# Antibody Fv contacts with the END3 EH domain

A phenylalanine on one helix of the target sat at the centre of this site, touched by five side chains of the starting antibody. The target was the EH domain of the actin cytoskeleton-regulatory complex protein END3 from Eremothecium gossypii.

Target sequence: EIKKYWQIFSGLSPSDNKVTHDQVAPILHNSKLEAGVLGKIWFLSDIDGDGNLDFEEFVICMRLIFDMVNQNITAVPDELPDWLVPGSKVE

Starting Fv: VH: QVQLVQSGAEVKKPGASVKVSCKASGYTSIYRPIHWVRQAPGQGLEWMGYILPLYGYTKYNEKFRGKATMTSDTSASTAYMELSSLRSDDTAVYYCARGEGRRSGLAYWGQGTTVTVSS VL: DIVMTQSPSTLSASVGDRVTITCKASQDIKSRLAWYQQKPGKAPKLLISDASSLQSGVPSRFSGSGSGTEFTLTISSLQPDDFATYFCQQVRRKPYTFGQGTKLEIK

This is the structural model for those sequences.
Amino acid sequence: EIKKYWQIFSGLSPSDNKVTHDQVAPILHNSKLEAGVLGKIWFLSDIDGDGNLDFEEFVICMRLIFDMVNQNITAVPDELPDWLVPGSKVE
Amino acid sequence: QVQLVQSGAEVKKPGASVKVSCKASGYTSIYRPIHWVRQAPGQGLEWMGYILPLYGYTKYNEKFRGKATMTSDTSASTAYMELSSLRSDDTAVYYCARGEGRRSGLAYWGQGTTVTVSS
Amino acid sequence: DIVMTQSPSTLSASVGDRVTITCKASQDIKSRLAWYQQKPGKAPKLLISDASSLQSGVPSRFSGSGSGTEFTLTISSLQPDDFATYFCQQVRRKPYTFGQGTKLEIK
């Protein structure tokens, strides 16, 4: 799964190992999730709040989209569960 | 660099509504939430909630759910907060504020908007 | 909701004094605490983020410490400009609650 996300990430042509919201937006919109849900997913994924995702943040974004689309979860959580927070961003 | 400029003071009667604006100037980011904080006369600060301009995502303090409605107009770099069914205990200064990141403190504050509710 | 309790509520001190204000959280907030200064008629000013990270432009006489549930703001040598009300805020869990404030008055 991480290998597949890396291939997708690399295919978006990252700059300084980050992808912009504009580069990720087609994936977000193709999910068919409502705007409010997408906003919540982006807010949780963009941990630094800079409008760009590094690979670890991108994986969070993809996991939340996948789980919502496949109905593995019925609502995006208000906070990231500890197991989903990248080790480099643990407080 | 970032400045938050709020609309002017309002005097309202009970039962009315008020809409406070918060215009961001300088560098603005749709990826950082705009928070709303109130301060009743002689009282402390209360966090009311925030809006993320990207996608219009909002989170409210449950105390203010149904009282406050937060919206944004990203083309105007402006956030709004509407207070409905005003009562005298809604009299307060209302601030908008923004941090540098999702979990940082609030580095940028508007000047505050005084809302007075009196009969 | 996480309750933030500041002490003391009012503190009287003289220019040059070292003062300490404490803030207790009802739950573990890690280091997710901010300190603000507010003067009458003005918006709050951010002094410290992440319990101890001094904001740009804030004098070095201000410092913060603590983690978990107990935090302190220290002013090492009080200046005339420092007489104000101070608030802590936790930013760990929504709603992002403030302490009730500490008024620092001239003795």

All structures and outcomes here were predicted by a model, and none was tested experimentally. Binder residues are marked HC (heavy chain) or LC (light chain), and unmarked residues belong to the target. Numbering runs sequentially along each chain. Each candidate was built on and compared with the parent sequence, the best design up to that point.

## The His21 and Trp42 patch and outlying charges

Candidate 1 combined HC Tyr55Trp, HC Arg102Thr and LC Lys30Arg. HC Tyr55 had hydrogen-bonded to His21 and lain against Ala35, Leu38 and Gly39, HC Arg102 had held Phe43, and LC Lys30 had lacked a steady partner. All told, the variant was predicted to bind far more weakly. It could not be placed reliably, perhaps because tryptophan crowded the helix or threonine fell short of Phe43.

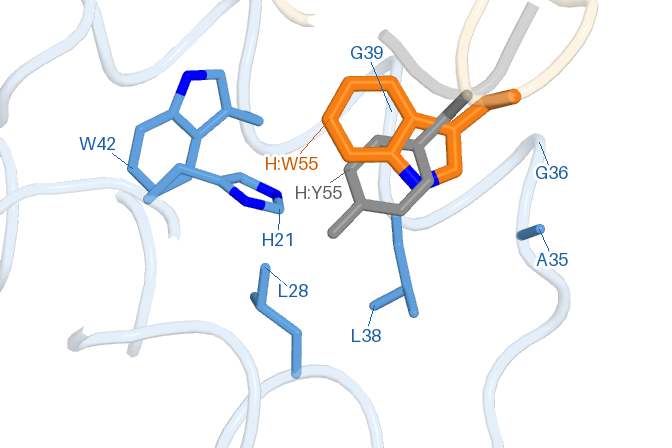
HC Tyr55Trp near His21, Ala35, Leu38 and Gly39, with the old side chain gray, the new one orange and target residues blue. Each close-up shows one of several predicted models, with close polar atoms joined by dashes; only those that persist from model to model count as bonds in the text.

Candidate 2 paired HC Tyr31Lys with HC Arg103Lys. The tyrosine had rested on His21, Trp42 and Gly51, while the arginine had bonded to Glu91 and the Lys89 backbone. Modelled in complex with the target, the variant seemed a far weaker binder. Its position was uncertain. Lysine kept the charge at HC 103 but may have been a poor replacement for a flat ring at HC 31.

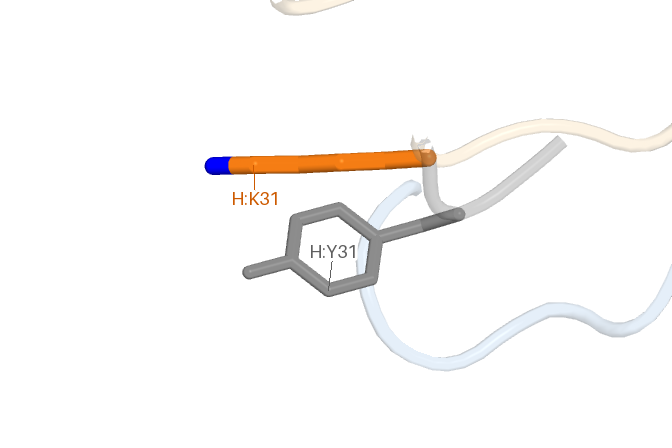
HC Tyr31Lys, with the old binder laid onto the new pose and no target residue close enough to draw.

Candidate 3 carried HC Tyr31Gln, LC Arg92Asn and LC Lys94His. HC Tyr31 had covered His21 and Trp42, LC Arg92 had grazed Glu79, and LC Lys94 had bonded to Glu79 and the Asp78 backbone. With these substitutions, predicted binding went down sharply. No dependable arrangement emerged, and either the lost ring or the reduced positive charge could have been responsible.

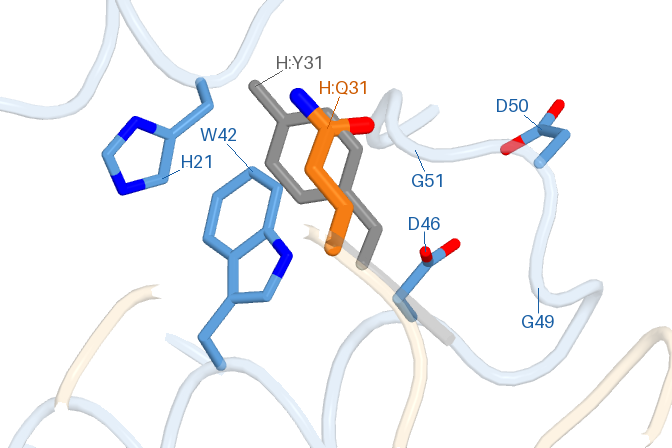
HC Tyr31Gln beside His21, Trp42 and Gly51.

Candidate 4 joined HC Leu54Gln to HC Lys59Arg. The leucine had packed against His21 and Trp42, and the lysine had formed a salt bridge with Asp78. The pair read as a large loss for predicted binding, with no trustworthy contacts. Since arginine preserved the charge, placing a polar amide against two rings was the likelier cause, though it was not isolated.

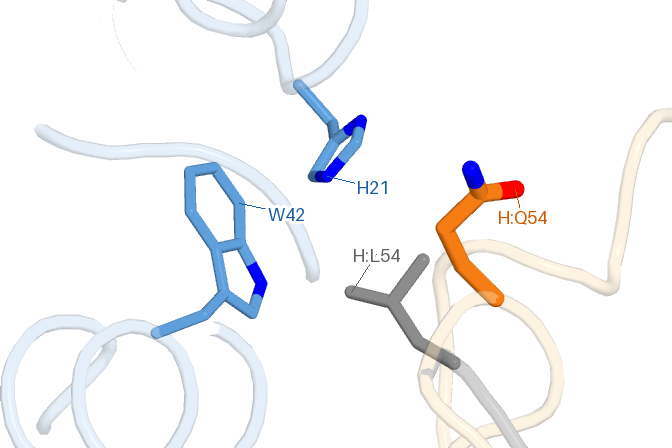
HC Leu54Gln beside His21 and Trp42.

## The Phe43 helix and the Glu91 tail

Candidate 5 made one substitution, LC Arg32Tyr, at a residue that had formed a salt bridge with Glu91. The computed interface was likely worse than that of the parent sequence. The binding geometry was unresolved, but a neutral tyrosine could not have kept that charge pair.

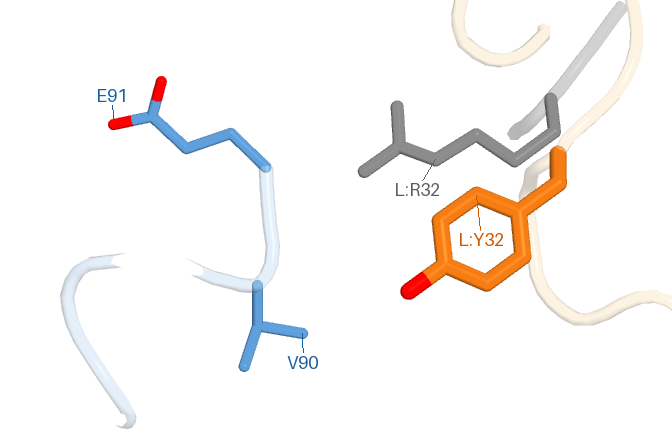
LC Arg32Tyr near Val90 and Glu91.

Candidate 6 combined HC Tyr57Leu and HC Leu106Met. HC Tyr57 had spanned Gly39, Lys40 and Phe43, whereas HC Leu106 had made no lasting target contact. Overall, the variant was expected to bind far more weakly, and it found no convincing position. Leucine may have covered the helix less well than a broad ring, although an internal effect of methionine remained possible.

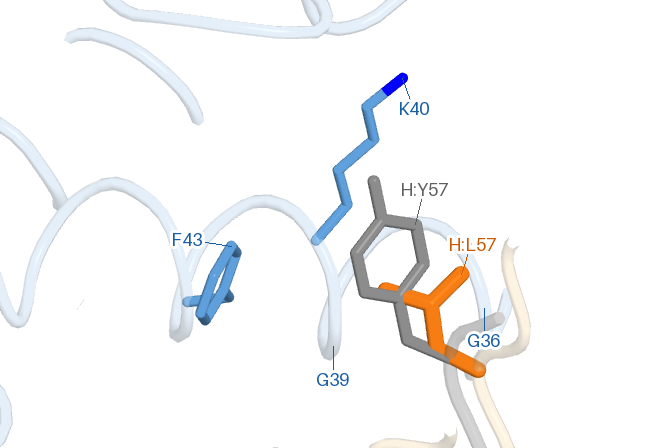
HC Tyr57Leu near Gly39, Lys40 and Phe43.

Candidate 7 paired HC Arg103Tyr with LC Arg32Tyr. Both arginines had formed salt bridges with Glu91, and HC Arg103 had also reached the Lys89 backbone. In the modelled complex, the variant appeared a stronger binder, and it became the parent sequence. HC Tyr103 settled on Ile47 and LC Tyr32 brushed Val90. HC Arg32 gained a hydrogen bond to the Asp48 backbone, while HC Arg102 added packing on Leu44 and a backbone-to-backbone bond with Ile47. Because LC Arg32Tyr alone had hurt, the gain pointed to HC Tyr103, by itself or through the pairing. Its ring plausibly suited the nonpolar Ile47 and helped seat CDR-H3.

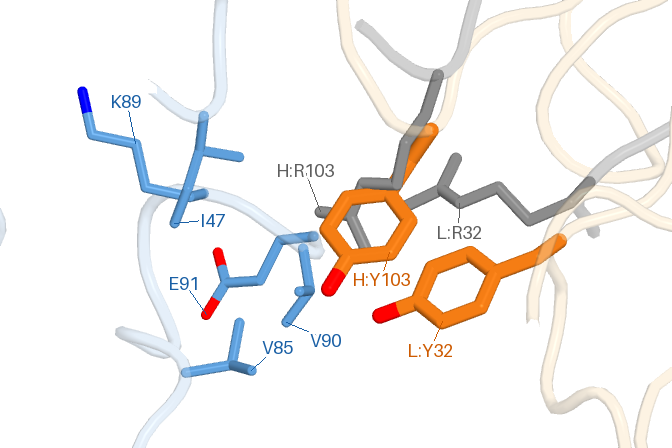
HC Arg103Tyr and LC Arg32Tyr among Ile47, Val85, Lys89, Val90 and Glu91.

Candidate 8 introduced HC Pro33Ala, where proline had leaned on Phe43. Predicted binding went up slightly, and the substitution was carried forward. Alanine still touched Phe43, and HC Arg102 regained a hydrogen bond to that residue's backbone. Removing proline's constraint may have let the loops fit more closely.

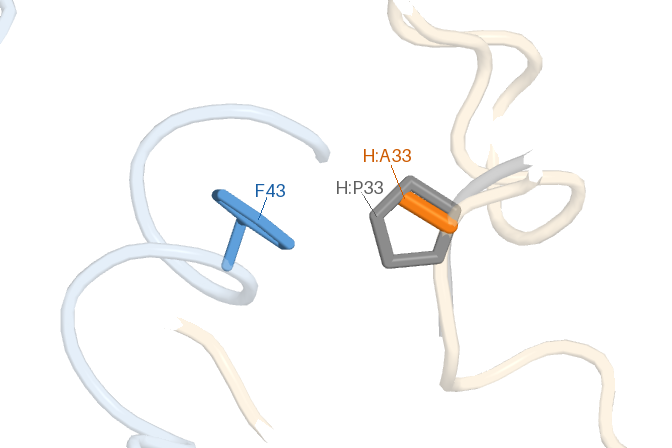
HC Pro33Ala beside Phe43.

Candidate 9 carried HC Ser29Tyr, HC Arg102Phe and LC Tyr32Glu. The serine had skimmed Gly49, the arginine had bonded to the backbones of Phe43, Leu44 and Ile47, and the tyrosine had rested on Val90. The set amounted to a large predicted loss for binding, without a reliable pose. Phenylalanine could not supply arginine's side-chain hydrogen bonds, and glutamate probably suited Val90 poorly, but their shares were unknown.

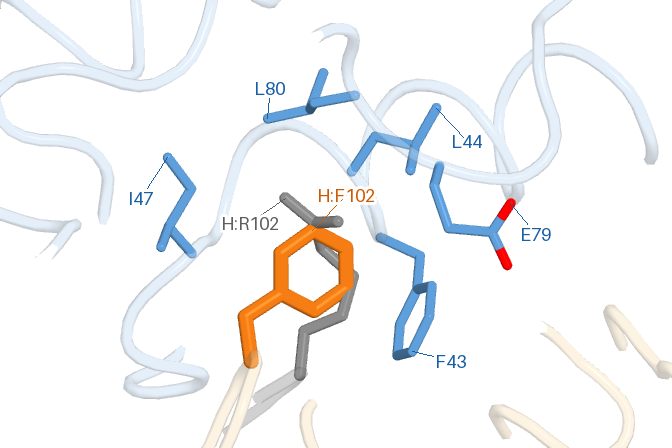
HC Arg102Phe near Phe43, Leu44, Ile47 and Glu79.

## CDR-H2 and the acidic stretch from Asp78 to Asp82

Candidate 10 combined HC Tyr57Leu, LC Arg92Lys and LC Arg93Tyr. HC Tyr57 had covered the helix around Gly39, LC Arg92 had paired with Asp82, and LC Arg93 had lain against Glu79. The predicted interface was likely far worse than that of the parent sequence, and its contacts could not be assigned. Suspicion fell on HC Tyr57Leu, shared with candidate 6.

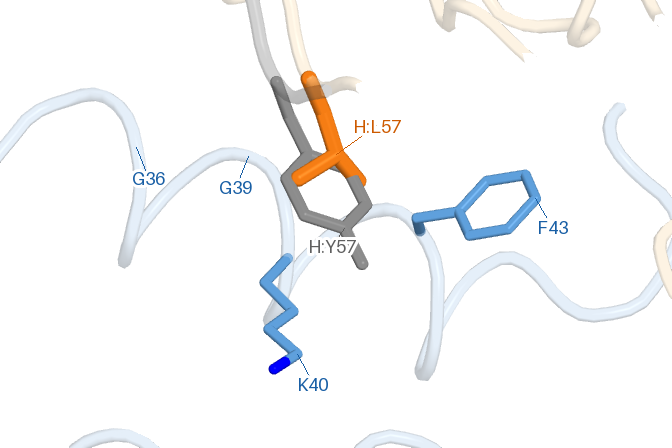
HC Tyr57Leu alongside Gly36, Gly39, Lys40 and Phe43.

Candidate 11 brought together HC Tyr55Phe, HC Tyr57Leu and LC Lys30Tyr. The two tyrosines had flanked Gly39, with HC Tyr55 hydrogen-bonded to His21, and LC Lys30 by now had a salt bridge with Asp82. Taken together, the substitutions were predicted to weaken binding greatly. No clear pose remained. The recurring leucine was again a suspect, as were the missing hydroxyl and charge.

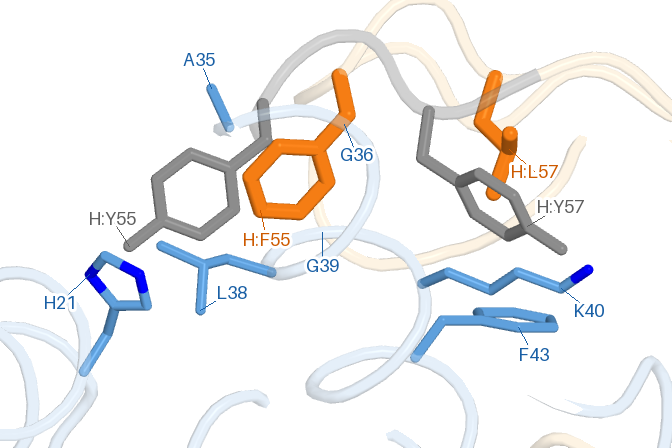
HC Tyr55Phe and HC Tyr57Leu near His21, Gly39 and Phe43.

Candidate 12 made HC Lys59Leu, at the salt-bridge partner of Asp78. Modelled with the target, it seemed about the same as a binder and was not kept. Leucine only grazed Asp78, and LC Lys94 lost hydrogen bonds, but HC Arg102 gained a salt bridge with Glu79 and HC Tyr55 bonded to His29. The original bridge was apparently dispensable or readily offset.

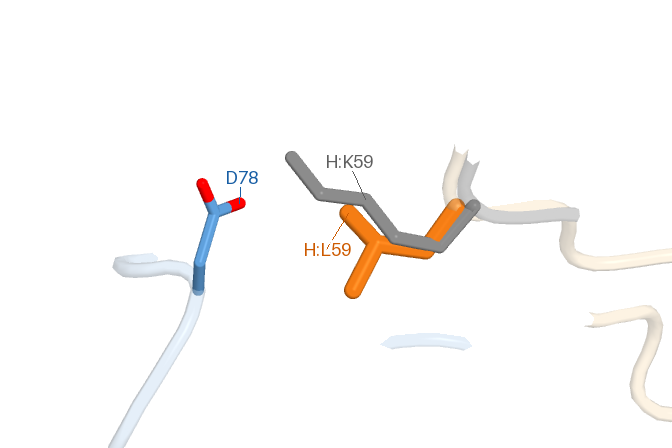
HC Lys59Leu beside Asp78.

Candidate 13 carried LC Ser31Tyr, LC Arg92Ile and LC Tyr96Val. Of the old residues, only the arginine had held a steady partner, Asp82. With these changes, predicted binding stayed about level, and the parent sequence was retained. LC Tyr31 lay along Gly87 to Val90 and bonded to the Gly87 and Ser88 backbones, while LC Ile92 scarcely reached Glu79 and Asp82. The new contacts may have balanced the lost salt bridge and the hydrogen bonds that HC Arg102 gave up at Phe43 and Leu44.

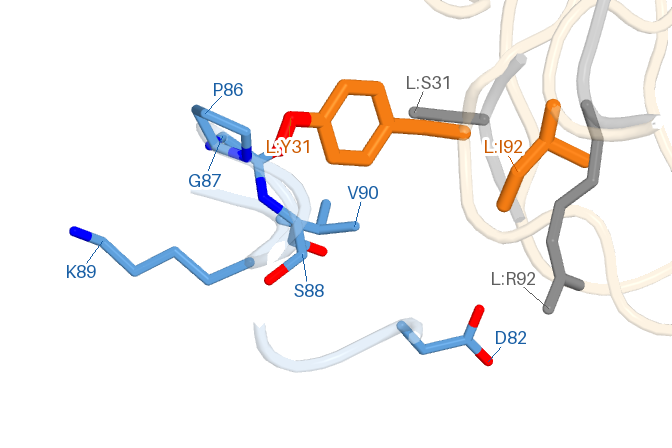
LC Ser31Tyr and LC Arg92Ile near Asp82 and the stretch from Pro86 to Val90.

## CDR-H1, the Phe43 rim and CDR-L3

Candidate 14 combined HC Tyr31Val, LC Lys30Arg and LC Lys94Ser. The tyrosine had touched His21, Trp42 and Gly51, and the lysines had paired with Asp82 and Glu79, respectively. On the model's reading, this was a large loss for binding. The Fv could not be positioned with confidence, possibly because valine was too short for the patch or because serine gave up a charge pair.

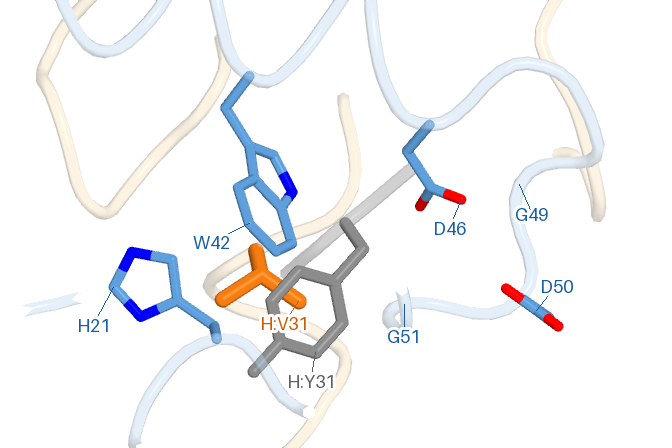
HC Tyr31Val near His21, Trp42 and Gly51.

Candidate 15 made HC Tyr31Ser alone, replacing the same ring on His21, Trp42 and Gly51. The computed interface was likely far poorer than that of the parent sequence. Although the new contacts were uncertain, this result isolated the position and suggested that a small hydroxyl-bearing side chain could not stand in for aromatic packing.

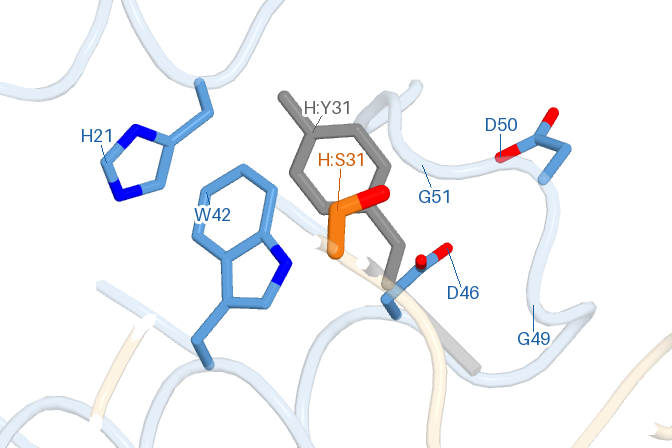
HC Tyr31Ser near His21, Trp42, Asp46 and Gly51.

Candidate 16 introduced HC Tyr50Asn, where tyrosine had pressed against Phe43. On balance, the variant was predicted to bind slightly more weakly. Asparagine hardly reached Phe43, and HC Ala33 lost its contact there too. The phenylalanine was probably less well enclosed, though new HC Arg102 contacts with Ile47 and Glu79 may have softened the cost.

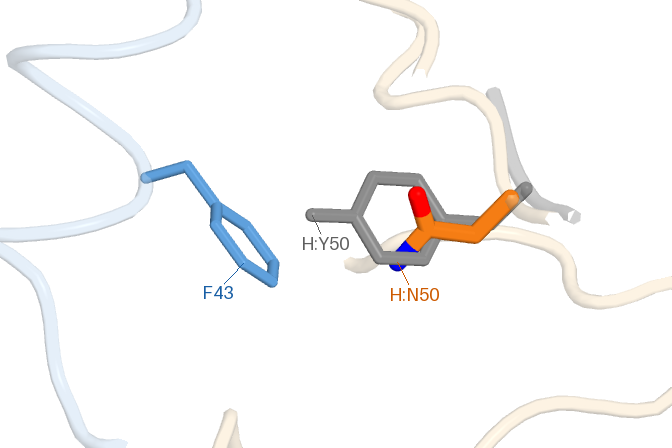
HC Tyr50Asn beside Phe43.

Candidate 17 made LC Arg93Tyr, at a residue that had rested against Glu79. In the modelled complex, it appeared no different as a binder and was not adopted. Tyrosine kept the Glu79 contact, suggesting that this position did not need a charge. Added contacts elsewhere, with His29, Val90 and Glu91, brought no evident benefit.

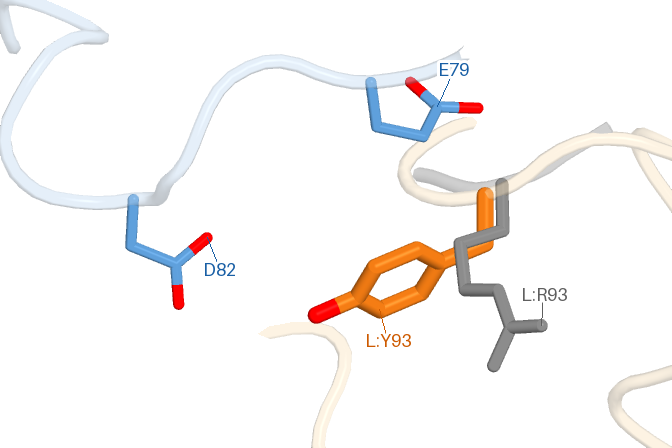
LC Arg93Tyr near Glu79 and Asp82.

Candidate 18 carried LC Lys30Arg, LC Arg93Asn and LC Lys94His. LC Lys30 had paired with Asp82, LC Arg93 had touched Glu79, and LC Lys94 had bonded to Glu79 and the Asp78 backbone. Predicted binding went up slightly, making this the parent sequence. LC Arg30 kept the Asp82 bridge, LC Asn93 stayed against Glu79, and LC His94 held Glu79 through hydrogen bonds without a salt bridge. LC Arg92 gained a bond to the Leu80 backbone, while HC Tyr31 lost touch with Trp42. The fit along the acidic stretch may have improved, but no single substitution could be credited.

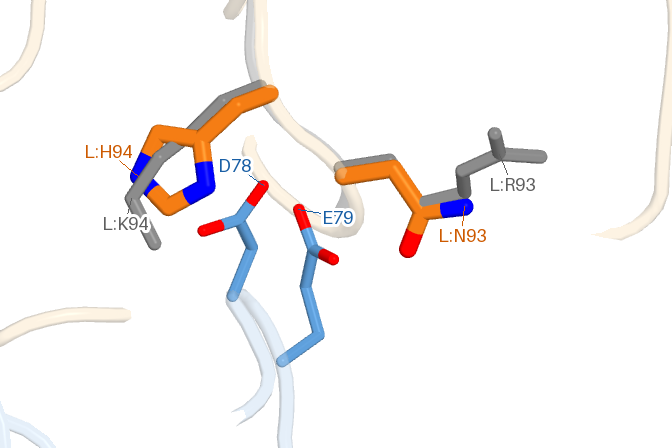
LC Lys94His and LC Arg93Asn beside Asp78 and Glu79.

Candidate 19 made HC Tyr31Gly, where the ring had still covered His21 and Gly51. The substitution came out as a large predicted loss for binding. Glycine made only glancing contacts with Trp42, Asp46, Gly49 and Gly51. HC Arg32 lost its Asp48 bond and HC Ala33 left Phe43, so the ring may also have positioned the rest of CDR-H1.

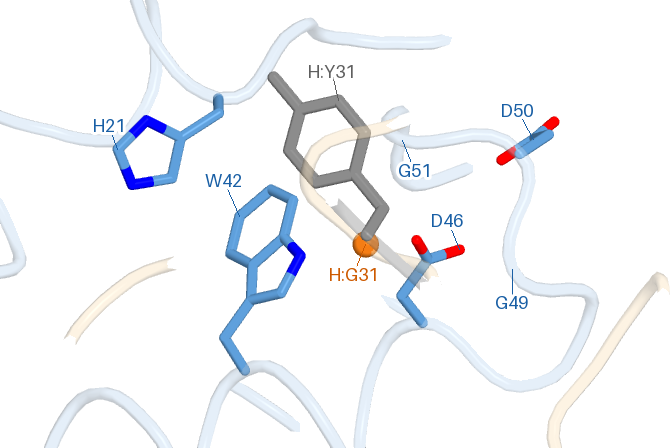
HC Tyr31Gly near His21, Trp42, Gly49 and Gly51.

## The whole interface

Candidate 18 was the best design overall. It carried HC Pro33Ala, HC Arg103Tyr, LC Lys30Arg, LC Arg32Tyr, LC Arg93Asn and LC Lys94His. Its predicted binding was far better than that of the starting Fv, with moderate confidence in the interface.

Final Fv: VH: QVQLVQSGAEVKKPGASVKVSCKASGYTSIYRAIHWVRQAPGQGLEWMGYILPLYGYTKYNEKFRGKATMTSDTSASTAYMELSSLRSDDTAVYYCARGEGRYSGLAYWGQGTTVTVSS VL: DIVMTQSPSTLSASVGDRVTITCKASQDIRSYLAWYQQKPGKAPKLLISDASSLQSGVPSRFSGSGSGTEFTLTISSLQPDDFATYFCQQVRNHPYTFGQGTKLEIK

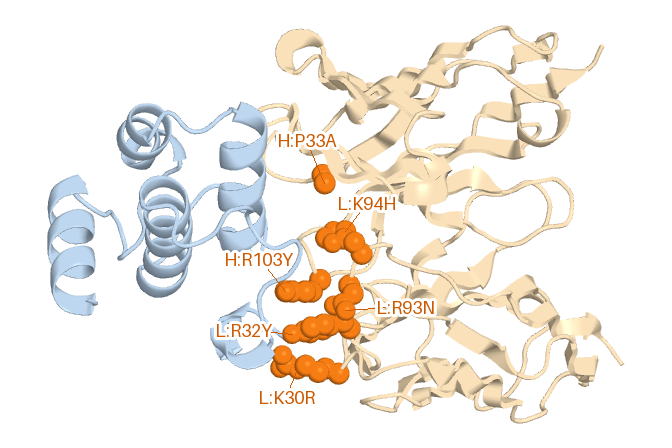
The final complex, with the target pale blue, the binder pale orange and side chains that differ from the start as orange spheres.

The predictions favored an aromatic and nonpolar HC surface across His21, Trp42 and Phe43. Tyrosine at HC 31 had the clearest support, since every candidate that replaced it fared far worse. Around Phe43, tyrosine at HC 50 and alanine at HC 33 were mildly preferred. HC Tyr103 on Ile47, together with LC Tyr32 on Val90, was favored over two arginines sharing Glu91. HC Leu54, HC Tyr55, HC Tyr57 and the backbone-binding HC Arg102 also looked worth keeping, although they were only changed in combinations.

Along the acidic stretch, the preferred design placed arginines at LC 30 and LC 92 against Asp82 and a hydrogen-bonding histidine at LC 94 against Glu79. Charge appeared optional at HC 59 and LC 93. The predictions argued against small or flexible polar residues at HC 31, against removing the rings that covered the Phe43 helix, and against introducing LC Tyr32 while HC 103 remained arginine.